User: The target is a two-component response regulator from Candidatus Brocadiales.

Target sequence: MHTILWMEGNKNQRLLYEQEFRLEGYDILTAPNGNKALIKIRRQRPDIIIMDVYMPKMGGIEAMGKILNEYRDVPIIIYTAYNNYKDNFMSWAADAYIVKSSDLTELKSKVKELLTDKVDAVKGAL

Starting minibinder: MTAKGRTALKYIIPKAVKQTEKSYRAQGIKNPPNKVYDREAKKATYRMMAKWRKAERKLEAKEALQ

Predicted structure:
């Protein structure tokens, strides 16, 4: 079972994502900002991080920098309502950049892909 | 962007965040606004990419002469 850390400032969206991805078989940790996320990561390392760039208190860049300082190998998906970051440096540093949609299919597919690629990288020695 | 380039960007973001905090703390500012982190990380990333593109062009030119 894989653990997702979902960094999302909106409470109703956190509850929605938690419910949706638990039905997919994931263990879900949520955090409303980067400070709370770091506390949770130190307690339980996630297999993948999904983050919005707009969060209260500690925003996306500060959070990404502090997470990567300690956990450089954890895949990061940026999942945000804002399309104007798609052609900037954040899309290059993250493992994926997905614009929020009511259809979670793309996000679910990318999570599965990135978790599978982690396993396949180990199998590359075969 | 190569896999090595993407990996190096994962080092640049933490470095830029630390440098921003250090610079602003020296001015007595504990919590820089998010816009400052975004601006400084962007600048650091583009500077690194510019250096790499220059190095790649120099290597490609050298290999074309051989």
């Amino acid at each position: 079972m894989h653990t997702i850390l979902w960094m999302e400032g909106n409470k109703n969206q956190r509850l929605l994502y938690e419910q949706e991805f638990r039905l997919e078989g994931y263990d879900i940790l949520t955090a409303p900002n980067g400070n709370k996320a770091l506390i949770k990561i130190r307690r339980q390392r996630p297999d993948i991080i999904i983050m919005d760039v707009y969060m209260p208190k500690m925003g996306g860049i500060e959070a990404m920098g502090k997470i990567l300082n300690e956990y450089r190998d954890v895949p990061i998906i940026i999942y945000t309502a804002y399309n104007n970051y798609k052609d900037n440096f954040m899309s290059w540093a993250a493992d994926a950049y997905i614009v929020k949609s009511s259809d979670l299919t793309e996000l679910k597919s990318k999570v599965k892909e990135l978790l599978t690629d982690k396993v396949d990288a180990v199998k590359g020695a075969l | 962007m190569t896999a090595k380039g993407r990996t190096a960007l994962k080092y640049i973001i933490p470095k830029a965040v630390k440098q921003t905090e250090k610079s602003y703390r020296a001015q007595g500012i504990k919590n820089p606004p998010n816009k400052v982190y975004d601006r400084e990380a962007k600048k650091a990333t583009y500077r690194m990419m510019a250096k790499w593109r220059k190095a790649e062009r120099k290597l490609e030119a050298k290999e074309a002469l051989q």

Reply: All structures and binding changes here are computed predictions, unconfirmed by measurement.

User: What does V17Y do to the binder?

Reply: Val17 sits against the target's Ile61, Glu62, Gly65 and Lys66. The mutant shows a predicted loss and cannot be placed reliably. Tyrosine is probably too bulky so close to the target helix.

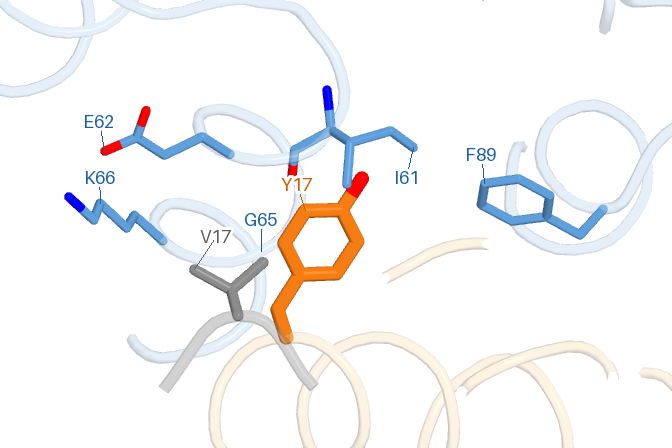
V17Y overlaid on the parent's pose, with the old side chain gray, the new one orange, and target Ile61, Glu62, Gly65 and Lys66 blue. In every panel, a dashed line is a polar contact in that particular model; some don't hold up in repeat predictions, and the text doesn't count them.

User: And N34T?

Reply: Asn34 hydrogen-bonds to the backbone of target Gly59. Predicted binding is essentially unchanged, so the parent stays. Threonine only grazes Gly59, suggesting that the bond is dispensable.

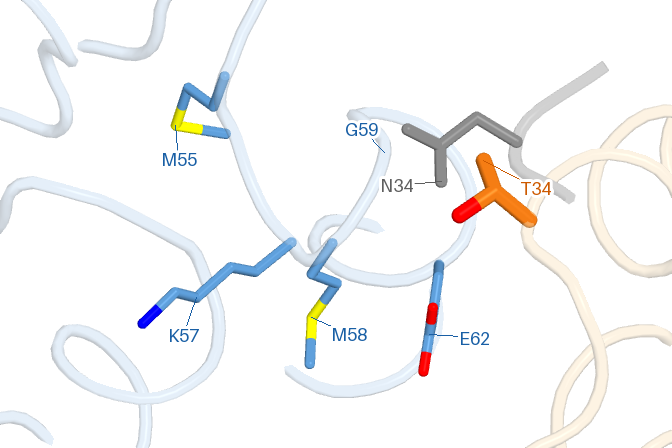
N34T near target Met55, Met58 and Gly59.

User: What about T45I?

Reply: Thr45 rests on target Phe89. The substitution brings a large predicted gain, and this mutant becomes the parent. Isoleucine meets the same ring, now joined by binder Leu9. A larger, fully nonpolar side chain likely suits that aromatic surface better.

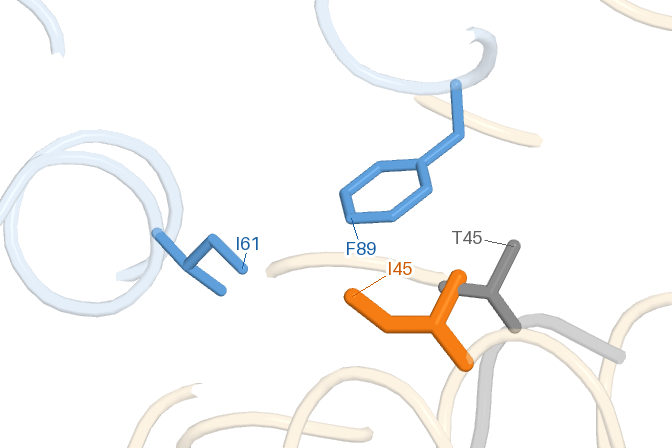
T45I by target Ile61 and Phe89, with the old binder overlaid on the new pose.

User: How does M1A fare?

Reply: Met1, in the binder's terminal loop, touches target Trp92. The prediction is neutral, and the parent is kept. Alanine makes no lasting contact, so methionine's probably contributes little.

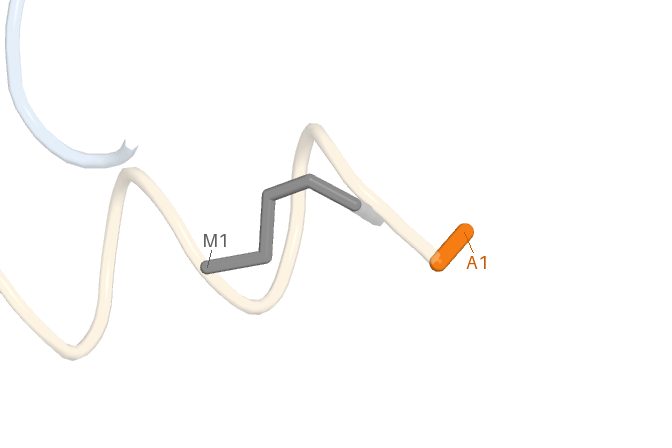
M1A, with the old binder overlaid on the new pose.

User: And P14H?

Reply: Pro14, in the binder's first helix, lies against target Leu68 and Asn69. A large loss is predicted, with no dependable pose. Histidine may not fit where compact proline does.

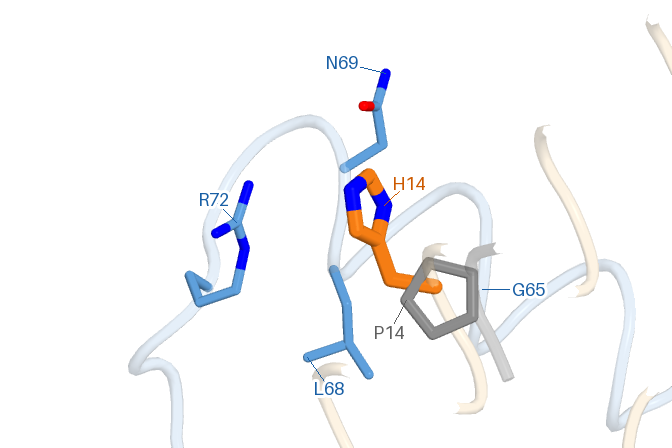
P14H near target Gly65, Leu68 and Asn69.

User: What if P14Q, A41L and Y46F come together?

Reply: Pro14 meets target Leu68 and Asn69, Ala41 brushes target Ile61, and Tyr46 leans on target Phe89. Together they give a large predicted loss and an uncertain pose. Replacing proline may again be responsible, but no substitution is isolated.

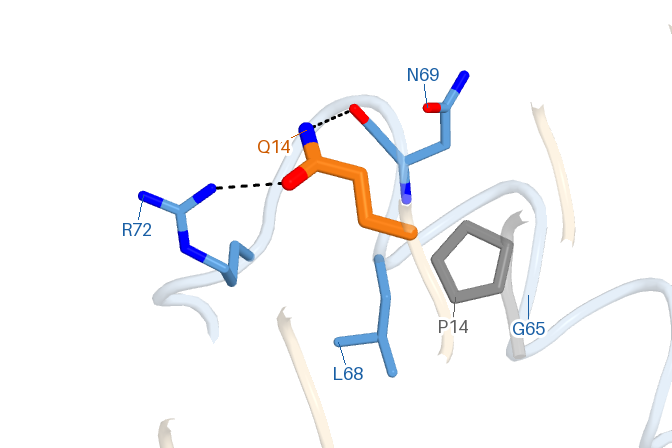
P14Q near target Gly65, Leu68 and Asn69.

User: What happens with I45V?

Reply: Ile45 presses on target Phe89. Valine causes a large predicted loss, leaving no reliable placement. It is nonpolar but about threonine's size, so reach seems to matter here.

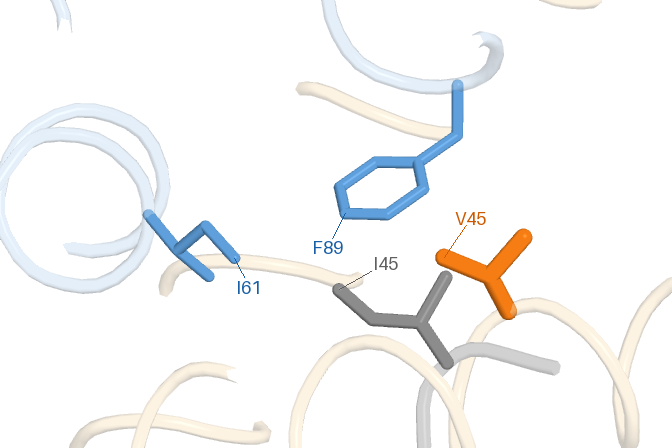
I45V overlaid on the parent's pose, by target Ile61 and Phe89.

User: And Y11S?

Reply: Tyr11 lies along Arg72 in a target loop. This is a predicted gain, making the mutant the new parent. Serine scarcely reaches Arg72, while binder Asn34 settles against target Met58 and Gly59. Removing the ring may let the binder seat better.

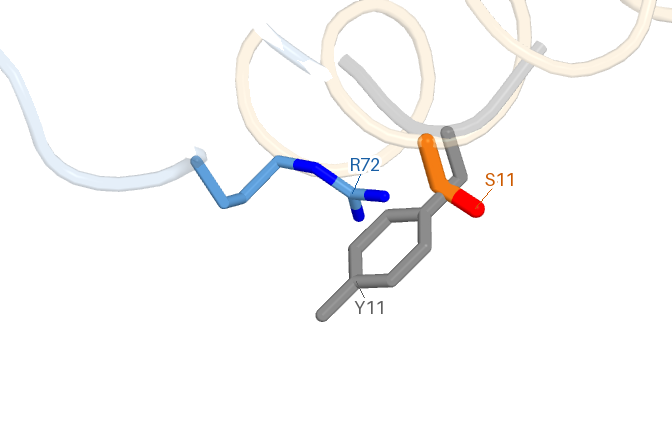
Y11S beside target Arg72.

User: What does I45A do?

Reply: Ile45 contacts target Phe89 from the binder's second helix. The predicted loss is large. Alanine still touches the ring but presumably covers too little of it, and binder Lys42 leaves target Ile61.

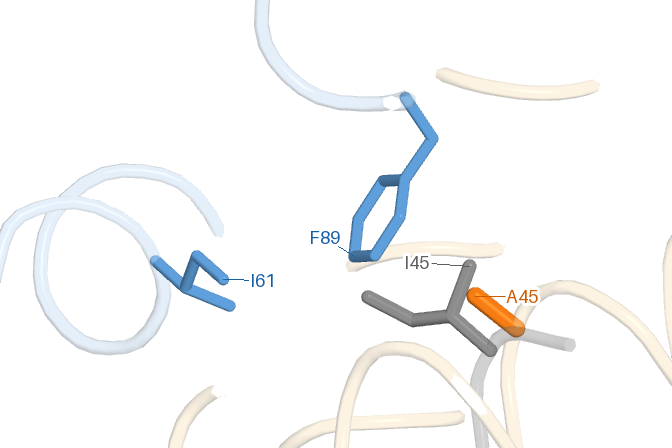
I45A by target Ile61 and Phe89.

User: How about K10Y?

Reply: Lys10 touches target Leu68 and Ala93, makes a backbone hydrogen bond with Arg72, and forms a salt bridge with Asp95. The mutant suffers a large predicted loss. Tyrosine keeps the packing, reaches target Lys123 and Leu126, and bonds to Ala93's backbone. These apparently cannot replace a flexible positive side chain, even with binder Arg6 taking over the salt bridge.

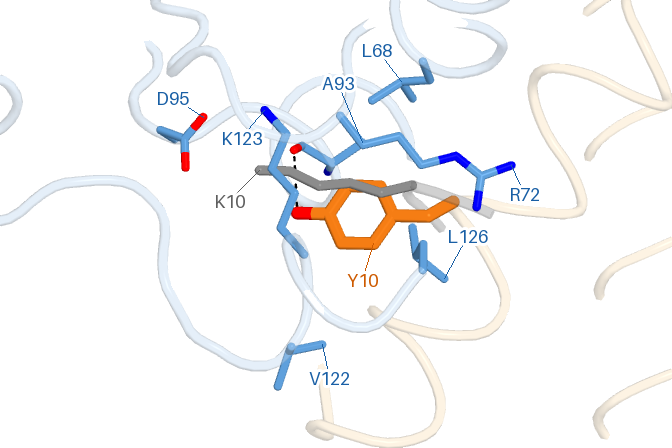
K10Y among target Leu68, Ala93, Asp95, Lys123 and Leu126.

User: And D38S?

Reply: Asp38 nestles against target Gly59 and Ile61. A loss is predicted. Serine only skims Ile61, and binder Asn34 loses its packing on the Met58–Gly59 loop, so the shorter side chain may loosen this end of the interface.

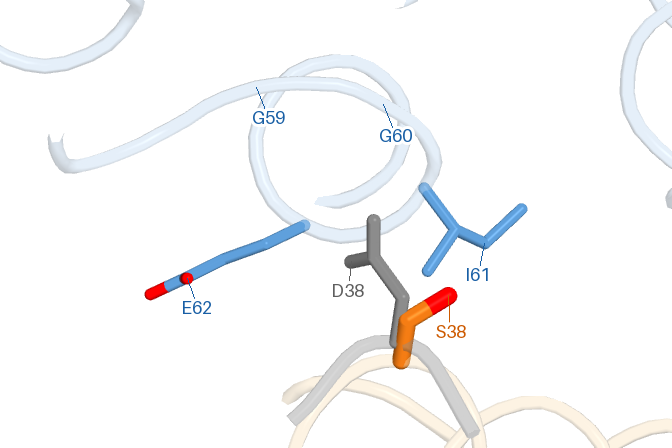
D38S near target Gly59 and Ile61.

User: What about L9Y?

Reply: Leu9 fits against target Phe89, Trp92 and Ala93. Tyrosine produces a large predicted loss. The pose shifts, putting the ring against target Met64, Leu68 and Ala93 through Asp95, with a hydrogen bond to Asp95. It seems too big for leucine's niche.

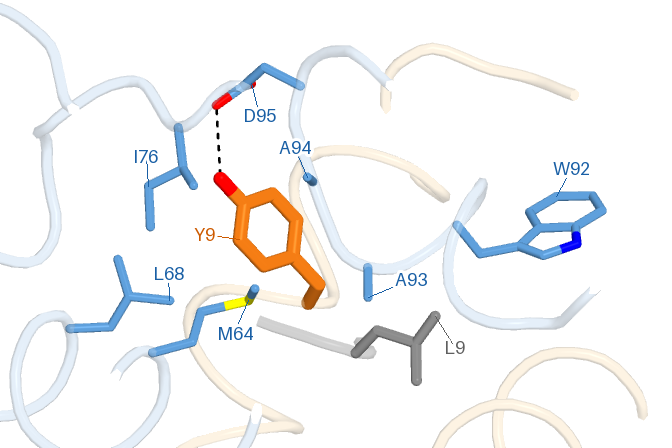
L9Y among target Met64, Leu68, Ala93 and Asp95.

User: How do E21S, D38L and Y46H fare together?

Reply: Glu21 forms a salt bridge with target Lys66, Asp38 touches target Gly59 and Ile61, and Tyr46 meets target Phe89. The result is a predicted loss. Ser21 hydrogen-bonds to target Glu62, Leu38 keeps only Ile61, and His46 stays on Phe89. Binder Lys18 also loses its bond to target Asn69. The individual effects cannot be separated here.

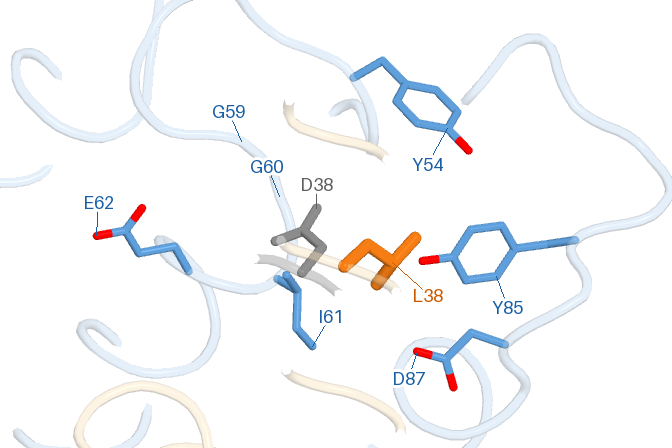
D38L in the triple mutant, near target Gly59, Ile61 and Glu62.

User: And D38L alone?

Reply: The parent's Asp38 again sits on target Gly59 and Ile61. Here the predicted loss is large, with no trustworthy pose. Since serine also loses, aspartate's size and charge may both suit this spot. The triple mutant's other substitutions apparently soften the damage.

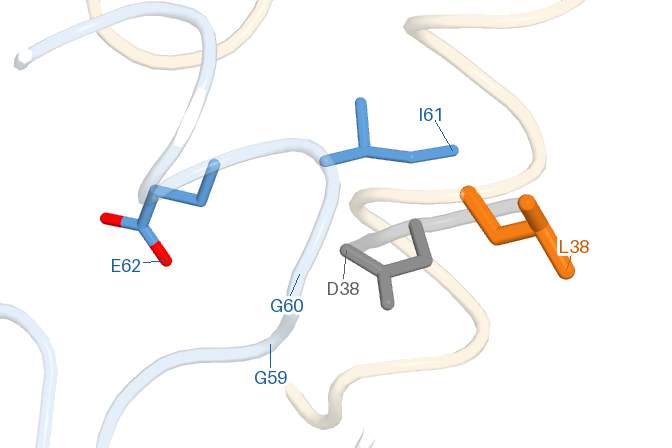
D38L overlaid on the parent's pose, near target Gly59 and Ile61.

User: What does L9F do?

Reply: Leu9 touches target Phe89, Trp92 and Ala93. A large predicted loss follows. Phenylalanine retains only Trp92. As with tyrosine, a rigid ring probably fits worse than branched leucine.

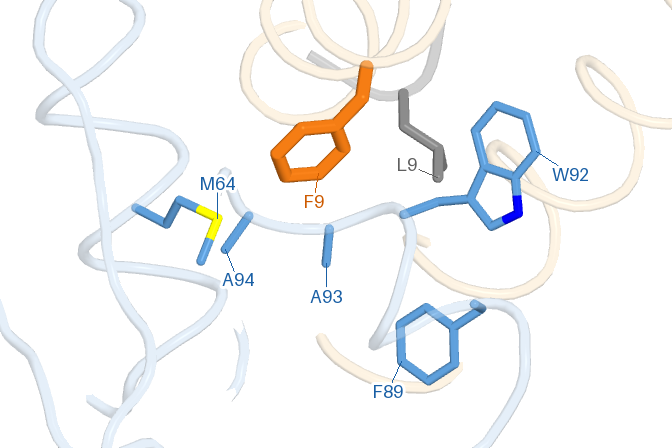
L9F by target Phe89, Trp92 and Ala93.

User: What about E21R, Y24F and K42Y?

Reply: Glu21 pairs with target Lys66, Tyr24 has no stable target contact, and Lys42 touches target Ile61. The combination gives a predicted gain and becomes the parent. Arg21 forms a salt bridge with target Glu62, Tyr42 spans target Ile61 and Phe89, and Phe24 stays off the interface. Binder Arg6 replaces Lys10 as target Asp95's partner. The new charge pairing and broader packing may both help, though neither is isolated.

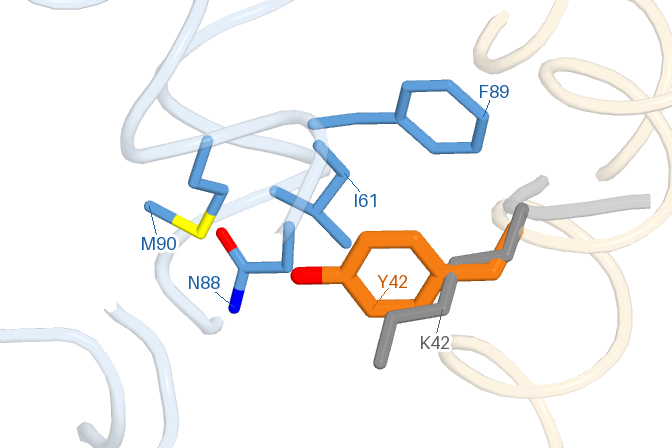
K42Y by target Ile61 and Phe89.

User: And L9F, I13L and I45K?

Reply: Leu9 contacts target Phe89, Trp92 and Ala93, Ile13 meets target Leu68, and Ile45 bridges target Ile61 and Phe89. The mutant shows a large predicted loss and no settled pose. L9F is already costly alone, and lysine likely puts a charge on a nonpolar patch. The effect of I13L is unknown.

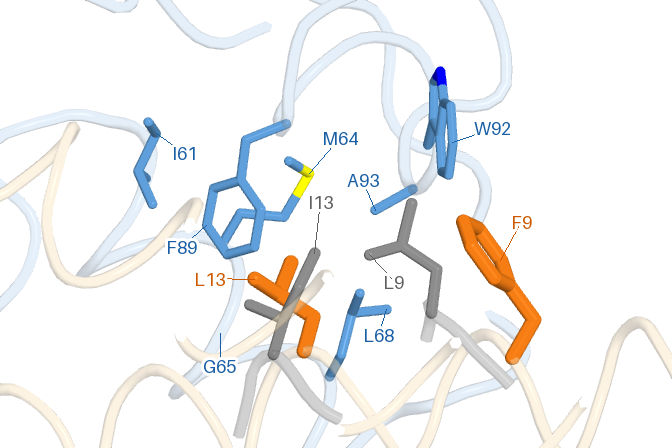
I13L and L9F near target Leu68, Phe89 and Trp92.

User: Which design ranks best overall?

Reply: The one carrying Y11S, E21R, Y24F, K42Y and T45I, with a large predicted gain over the start and a confidently modelled interface.

Its sequence: MTAKGRTALKSIIPKAVKQTRKSFRAQGIKNPPNKVYDREAYKAIYRMMAKWRKAERKLEAKEALQ

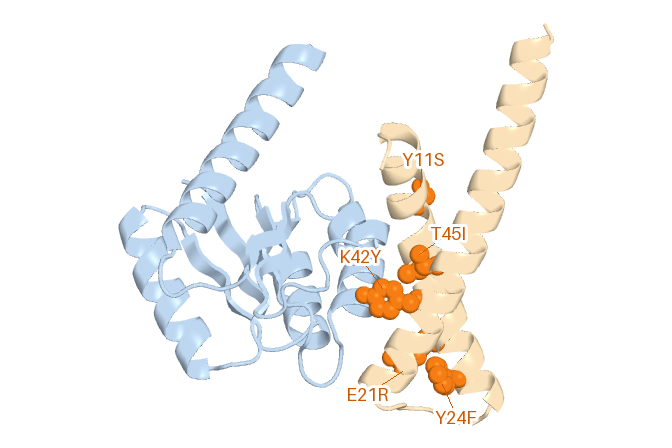
The final complex, with the target pale blue, the binder pale orange and the substituted side chains as orange spheres.

User: What does this target want from a binder?

Reply: The predictions favor closely fitted nonpolar cover for the target's Ile61, Phe89, Trp92 and Ala93. On the binder, that means isoleucine at 45 and leucine at 9, possibly helped by tyrosine at 42. Compact Pro14 and Val17 suit the target helix around Gly65.

Around that core, they favor binder Lys10 near target Leu68 and Asp95, Asp38 beside target Ile61, and a small serine at 11 facing target Arg72. Arginine at 21 complements target Glu62, though its support comes only from a combined mutant.

They disfavor aromatic rings at binder positions 9, 10 and 17, larger replacements for Pro14, serine or leucine at 38, and shorter or polar side chains at 45.